The starting design was a 63-residue minibinder that laid two helices against a largely helical face of its target, an ATP-binding region ATPase domain-containing protein from Halanaerobium. Nothing here was measured; every structure and every effect on binding is a prediction.

Target sequence: MQKPELEKEFTIGCQAAEITPLLKKVLQEIESSSLKAEEIKFNLELAAREMLANAIEHGCALAAENGSRVEMKIRIELKITEKELSFKVSDPGPGFAWQKYNLETMPRFEEKGRGLKMIYQVADQIKFNSCGNQITVIFKVN

Starting binder: MKSEEEIFNELVEGYFDAKNKGDKELAAFYKRVYLEALKAEDAFEMREIVNKELKKKGLPPIQ

A model of the two together, with the target as the first chain:
């Protein structure tokens, strides 16, 4: 039996305490879907926590330096099909120069970019928008 | 006392540290503990689940 494609959007504030409640909602959507993977759940949790922490610690902080208080929101987009999960995080900051990193070859213990290396290691794909304030991870089921 | 987020972050750090060292059993331990911690309804239950497993492994507990 085919299940419909799911698309859900979430918004959280720039507070670390909002991460776990958000991810519990995301896990509920995964459990109600046809996507079967305890492995995807673990790898998504690892990647998503790092992505959200980065959005709070760097994206929100840099946006605050630019004087924008009323727009301090992190936006999340979840897409699920029978074969794929896509998780996108958009922060209010200016982004970063992700083009300077080669995630395949970076030393694992470099403090800068360590979180990105970990995300790269667990996701099947990682994508950035041009300015780097929007990161998408993709997990595929065979 | 650590929040749910801080507990998860410690488990993730343990997992990647073990994986980077090639310690497959320790990495599997952290992954299993993480997945059990996901079932907790609050930080108190999560700490109890995690600390029980850490103690069995001979690791210090999380506050």
């Amino acid at each position: 039996m085919q299940k419909p494609e799911l698309e859900k959007e979430f918004t959280i504030g720039c507070q670390a305490a909002e991460i776990t409640p958000l991810l519990k909602k995301v896990l509920q959507e995964i459990e109600s879907s046809s996507l079967k993977a305890e492995e995807i759940k673990f790898n998504l949790e690892l990647a998503a926590r790092e992505m959200l922490a980065n959005a709070i610690e760097h994206g929100c902080a840099l946006a605050a330096e630019n004087g924008s208080r009323v727009e301090m929101k992190i936006r999340i987009e979840l897409k699920i099909t029978e074969k794929e999960l896509s998780f996108k995080v958009s922060d209010p900051g200016p982004g970063f120069a992700w083009q300077k990193y080669n995630l395949e070859t970076m030393p694992r213990f470099e403090e800068k970019g360590r979180g990105l290396k970990m995300i790269y290691q667990v996701a099947d794909q990682i994508k950035f928008n041009s300015c780097g304030n929007q990161i998408t991870v993709i997990f595929k089921v065979n | 006392m650590k929040s749910e987020e801080e507990i998860f972050n410690e488990l993730v750090e343990g997992y990647f540290d073990a994986k980077n060292k090639g310690d497959k059993e320790l990495a599997a331990f952290y992954k299993r503990v993480y997945l059990e911690a996901l079932k907790a309804e609050d930080a108190f239950e999560m700490r109890e689940i995690v600390n029980k497993e850490l103690k069995k492994k001979g690791l210090p507990p999380i506050q």

On the binder's first helix, Glu5 formed a salt bridge with target Arg49, and Phe8 lay against the same arginine. Binder Val12 met target Leu46, Tyr15 met target Phe42, and Phe16 covered target Leu46 and Met118. From the second helix, Lys31, Tyr34 and Leu35 gathered around target Phe42. Tyr34 also touched target Glu45 and Leu46 and hydrogen-bonded to Glu45 and Arg49.

The first mutant carried L38F, on the binder's second helix. Per the model, it probably boosted affinity for the target. Leu38 had touched only target Glu45, whereas the ring also reached Thr20, Leu23, Lys24 and Leu27, with a backbone hydrogen bond to Lys24. Binder Glu5 and Phe8 also gained contacts around target Thr20. The wider nonpolar coverage may have helped in this setting, as may the changes along the first helix. This mutant became the current lead.

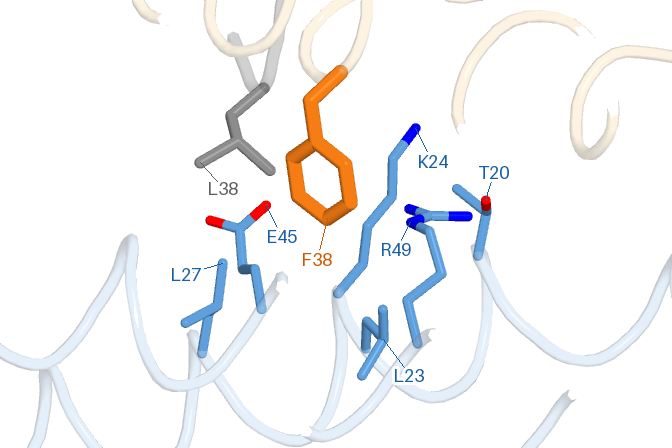
L38F beside target Thr20, Leu23, Lys24, Leu27 and Glu45, with the old side chain gray, the new one orange and target residues blue. Only one of the repeated predictions is pictured each time, with dashes for its possible hydrogen bonds; the text goes by what most predictions agree on, which may be fewer bonds.

N20E, on the first helix, was expected to leave binding about as it was. Asn20 already rested against target Arg108, and the glutamate added a salt bridge to it, as did binder Glu13 and Asp17. Exposed charge pairs often barely repay the cost of shedding water, which could explain the flat result. The swap was not kept.

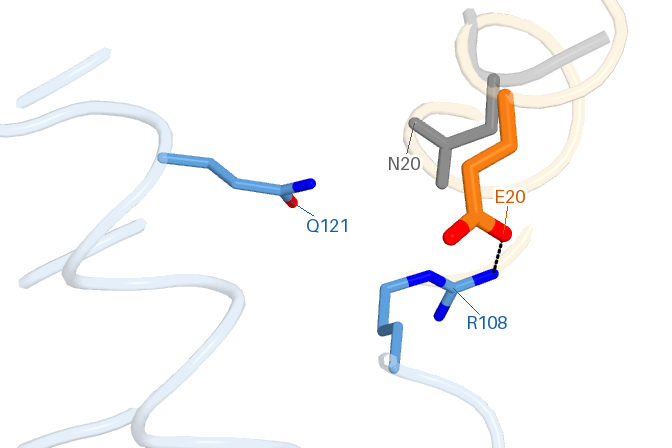
N20E with target Arg108 and Gln121.

What F16I did in the prediction, basically, was reduce binding. In the current lead, this first-helix ring spanned target Leu46, Met118 and Val122, while isoleucine reached only Met118. The smaller, branched side chain apparently left too much of that hydrophobic patch uncovered. Phe16 stayed.

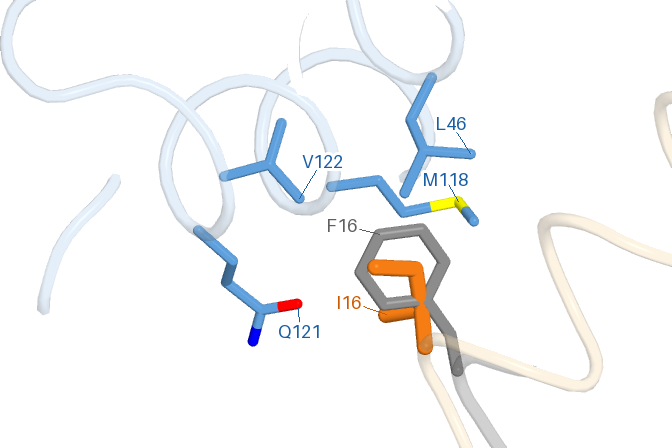
F16I with target Leu46, Met118 and Val122.

Per the model, E5D, near the start of the first helix, probably lowered affinity a great deal. Glu5 had touched target Ala16 and Ile19, hydrogen-bonded to Thr20 and its backbone, and paired with Arg49. Aspartate kept only the salt bridge. Binder Tyr34 also lost its packing against target Arg49, and Phe38 against target Thr20, although Lys31 gained a salt bridge to target Glu39. With the charge unchanged, the likely cost was a side chain one methylene shorter and less suited to a helix. The current lead stood.

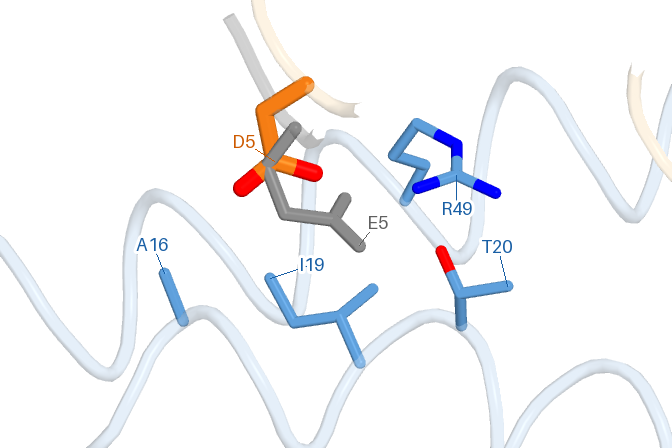
E5D with target Ala16, Ile19, Thr20 and Arg49.

Y15I, midway along the first helix, was expected to weaken binding sharply. Tyr15 had lain against target Phe42 and Leu46. The mutant could not be placed reliably on the target, so there were no new contacts to read. Plausibly, a compact branched side chain could not replace a broad ring on that surface. The swap was dropped.

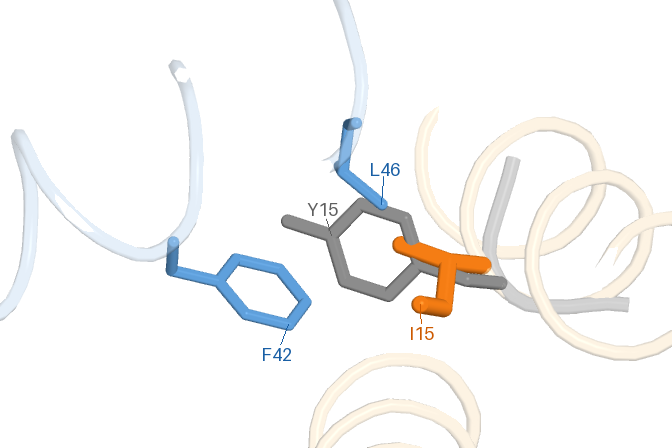
Y15I with target Phe42 and Leu46.

The next mutant returned to binder position 5 with E5L, and its computed effect was a large loss of binding. No trustworthy bound arrangement emerged. A leucine side chain can supply neither the hydrogen bonds to target Thr20 nor the salt bridge to Arg49. Taken with the aspartate result, this suggested that the position needed both the reach and the polar tip of Glu5, which was retained.

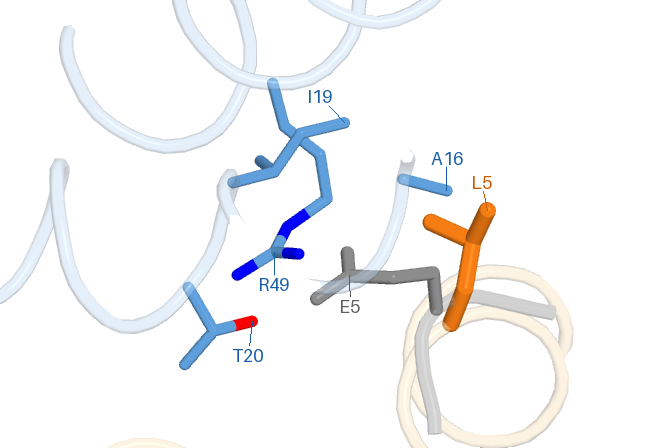
E5L with target Ala16, Ile19, Thr20 and Arg49.

According to the model, V12W probably cut affinity steeply. Val12 sat on the first helix against target Leu46 and Met118, and with tryptophan there the binder's placement became uncertain. The simplest reading was that the bulky indole did not fit where the helix ran close to the target. The current lead kept its valine.

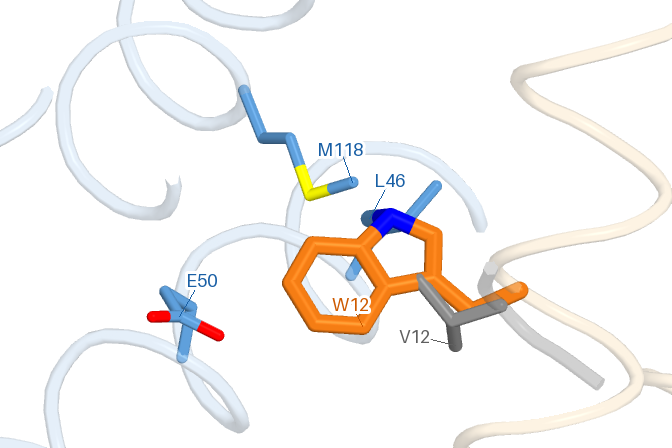
V12W with target Leu46, Glu50 and Met118.

E13D, one residue along, was expected to make little difference to binding. Glu13 had leaned on target Arg114 and formed a salt bridge with it, while the shorter aspartate only grazed target Lys112. Binder Asn9 picked up a hydrogen bond to Arg114. Either that made up for the loss or the bridge had been worth little. The swap was not carried forward.

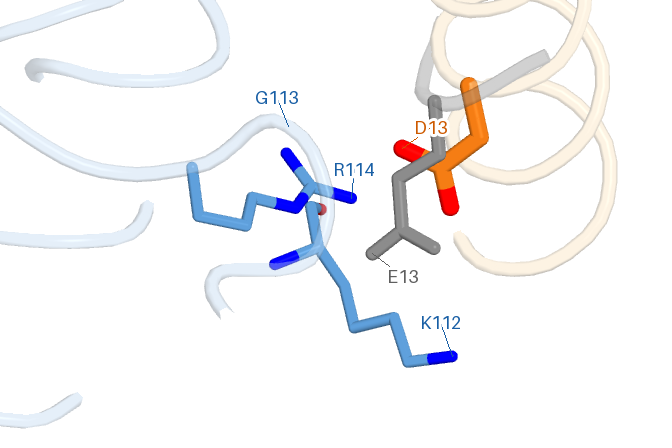
E13D with target Lys112, Gly113 and Arg114.

What F8I did, as modelled, was reduce binding severely. Phe8 had stretched from the first helix to target Thr20 and Arg49, and the mutant gave no dependable complex to compare. Isoleucine branches close to the backbone and may have lacked the reach to lie along the arginine. The current lead was unchanged.

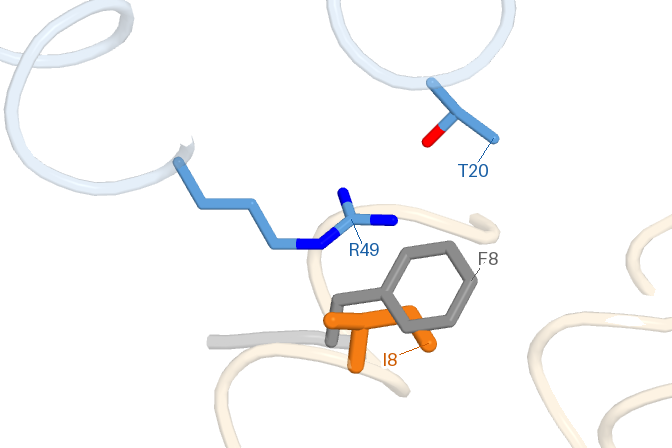
F8I with target Thr20 and Arg49.

Per the model, F38Y, on the second helix, probably lowered affinity. Tyrosine held on to target Lys24, Leu27 and Glu45 and hydrogen-bonded to Glu45 and the Lys24 backbone, but lost Thr20 and Leu23. Elsewhere, binder Lys31 paired with target Glu39, and binder Tyr34 no longer packed against target Arg49. Accommodating the hydroxyl may have displaced the ring at a cost that hydrogen bonding did not repay. Phe38 stayed.

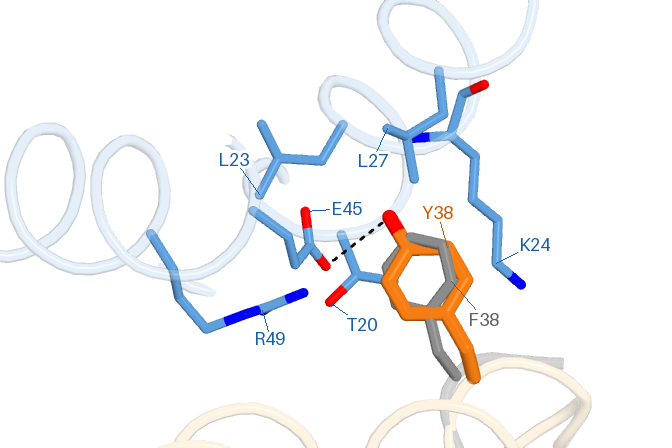
F38Y with target Thr20, Leu23, Lys24, Leu27 and Glu45.

K31R, also on the second helix, was expected to leave binding roughly as it stood. Arginine kept the lysine's contact with target Phe42 and added Glu39, and the binder shifted on the target. Binder Tyr34 gained target Leu46 and Leu35 gained target Glu38, while Glu5 let go of target Ala16, Ile19 and the Thr20 backbone. Gains on one helix seemed to cancel losses on the other, and the current lead remained L38F alone.

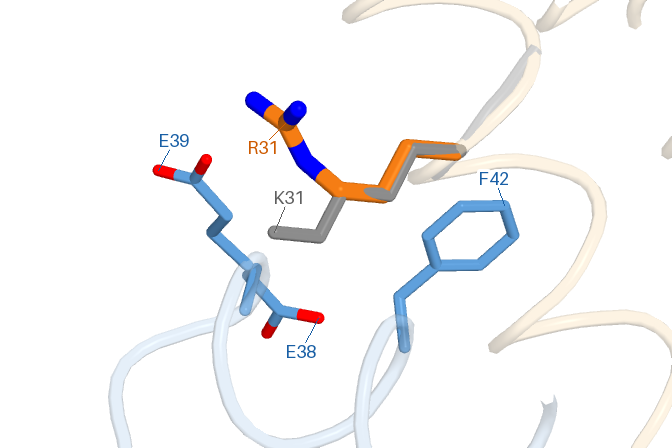
K31R with target Glu38, Glu39 and Phe42, the old binder laid onto the new pose.

What F8R did in the calculation, basically, was boost binding. The new first-helix arginine lay against target Arg49 but gave up Thr20 and brought two positive charges close together, so the local contacts did not explain the gain. Like phenylalanine and unlike isoleucine, arginine does offer a flat group that might stack on another arginine. Elsewhere, binder Lys31 and Leu35 gained target Glu38 and Tyr34 gained target Leu46, while Glu5 lost target Ala16, Ile19 and the Thr20 backbone. F8R joined L38F in the current lead.

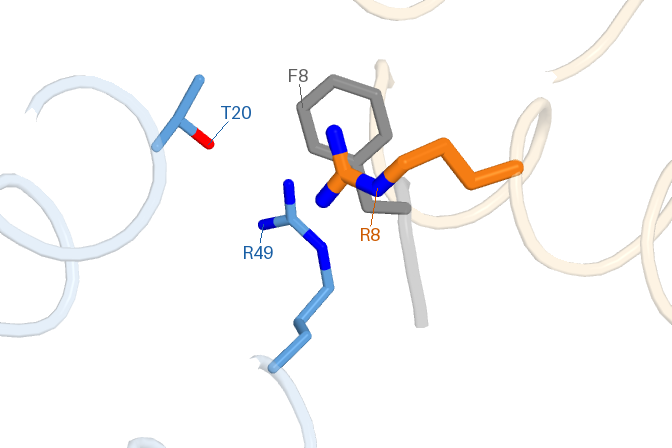
F8R with target Thr20 and Arg49.

K31R was then tried on this new background, and per the model it probably raised affinity. Lys31 had touched target Glu38 and Phe42, and arginine touched Glu39 and Phe42. Its long, positively charged side chain plausibly suited an aromatic ring bordered by acids. The Glu5 contacts lost in the earlier attempt were already gone, which may be why the same swap now paid off. It was added to the current lead.

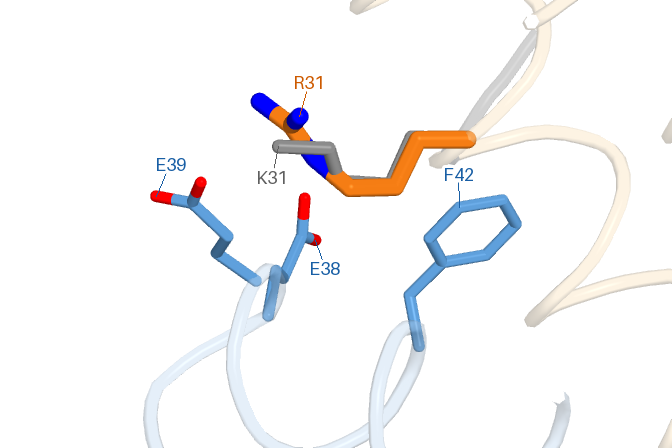
K31R with target Glu38, Glu39 and Phe42.

R31H, at the same binder position, was expected to weaken binding greatly. Arg31 had extended across target Glu39 and Phe42, but the histidine mutant had no convincing placement. Histidine is shorter than lysine or arginine and mostly uncharged at neutral pH, so lost reach, lost charge or both could have been responsible. Arg31 was kept.

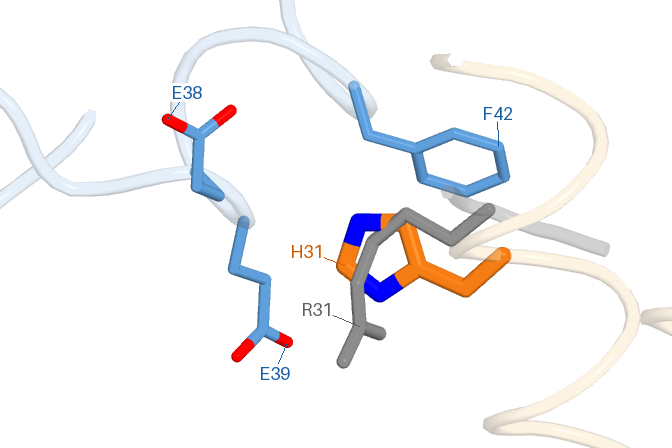
R31H with target Glu38, Glu39 and Phe42.

What F38I did, by the prediction, was leave binding much as it was. Phe38 had been touching target Leu23, Lys24, Leu27 and Glu45, and isoleucine retained only Glu45, like the original leucine. The contacts did not explain why this cost so little. The ring's extra coverage may have mattered less with Arg8 and Arg31 in the binder. The current lead kept Phe38.

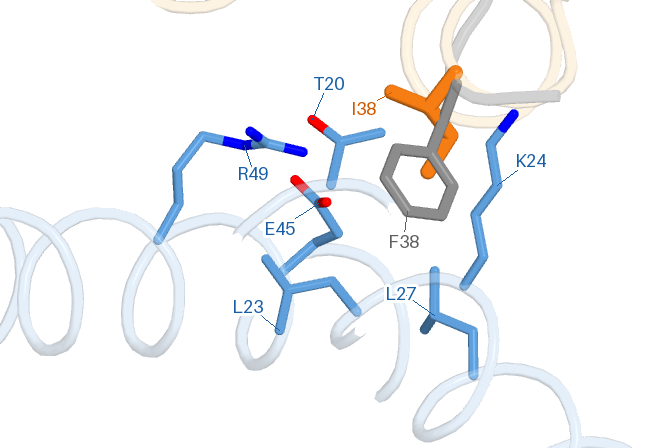
F38I with target Leu23, Lys24, Leu27 and Glu45.

Per the model, E41D, in the loop after the binder's second helix, probably did not alter affinity. Glu41 had only brushed target Lys24, and aspartate formed a salt bridge with it. As at binder position 20, an added charge pair at the edge of the interface appeared to be worth little. The swap was left out.

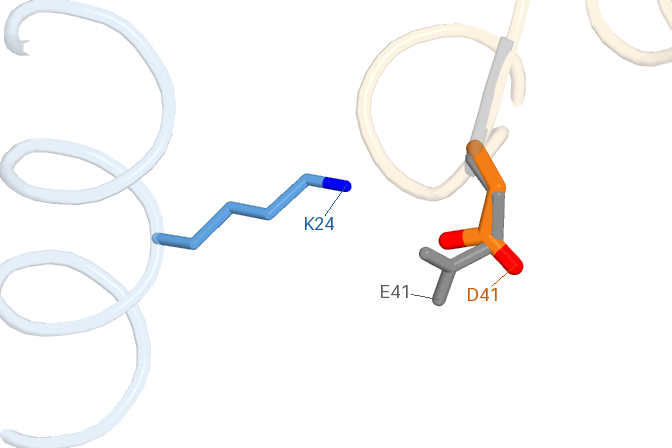
E41D with target Lys24.

The best design of the series carried F8R, K31R and L38F. It was predicted to bind far better than the start, and its interface was modelled with confidence.

Final binder: MKSEEEIRNELVEGYFDAKNKGDKELAAFYRRVYLEAFKAEDAFEMREIVNKELKKKGLPPIQ

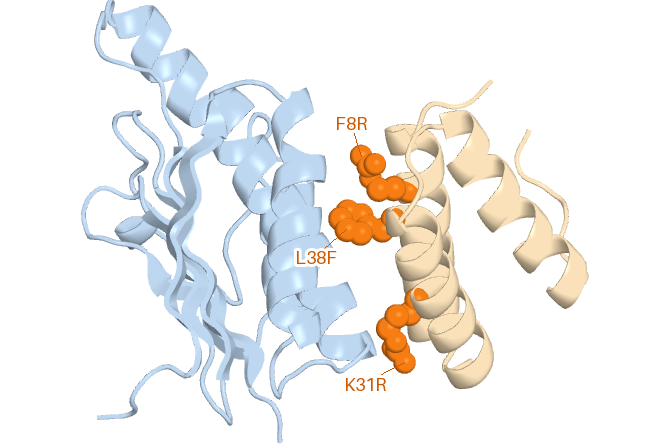
The whole final complex, with the target pale blue, the binder pale orange and the side chains changed by F8R, K31R and L38F as orange spheres.

Against this target, the predictions favor a binder that covers the hydrophobic surface of target Phe42, Leu46 and Met118. On the binder's first helix, that means a small side chain such as Val12 and aromatic rings at Tyr15 and Phe16. On the second, Tyr34 and Leu35 sit against target Phe42, with Tyr34 hydrogen-bonding to target Glu45, though neither binder residue was varied.

Around that core, the predictions prefer arginine at binder position 8, despite the nearby charge of target Arg49, and a long cationic side chain at 31, where arginine beat lysine only once Arg8 was present. Position 38 suits phenylalanine, facing target Leu23 and Leu27, although isoleucine did about as well in the final background. Glutamate was preferred at position 5, but it was tested only before F8R and was not among the final design's main contacts.

The swaps to avoid for predicted affinity are isoleucine at binder positions 8, 15 or 16, tryptophan at 12, aspartate or leucine at 5, histidine at 31 and tyrosine at 38. Extra salt bridges at the rim, from positions 20 or 41, brought no computed benefit.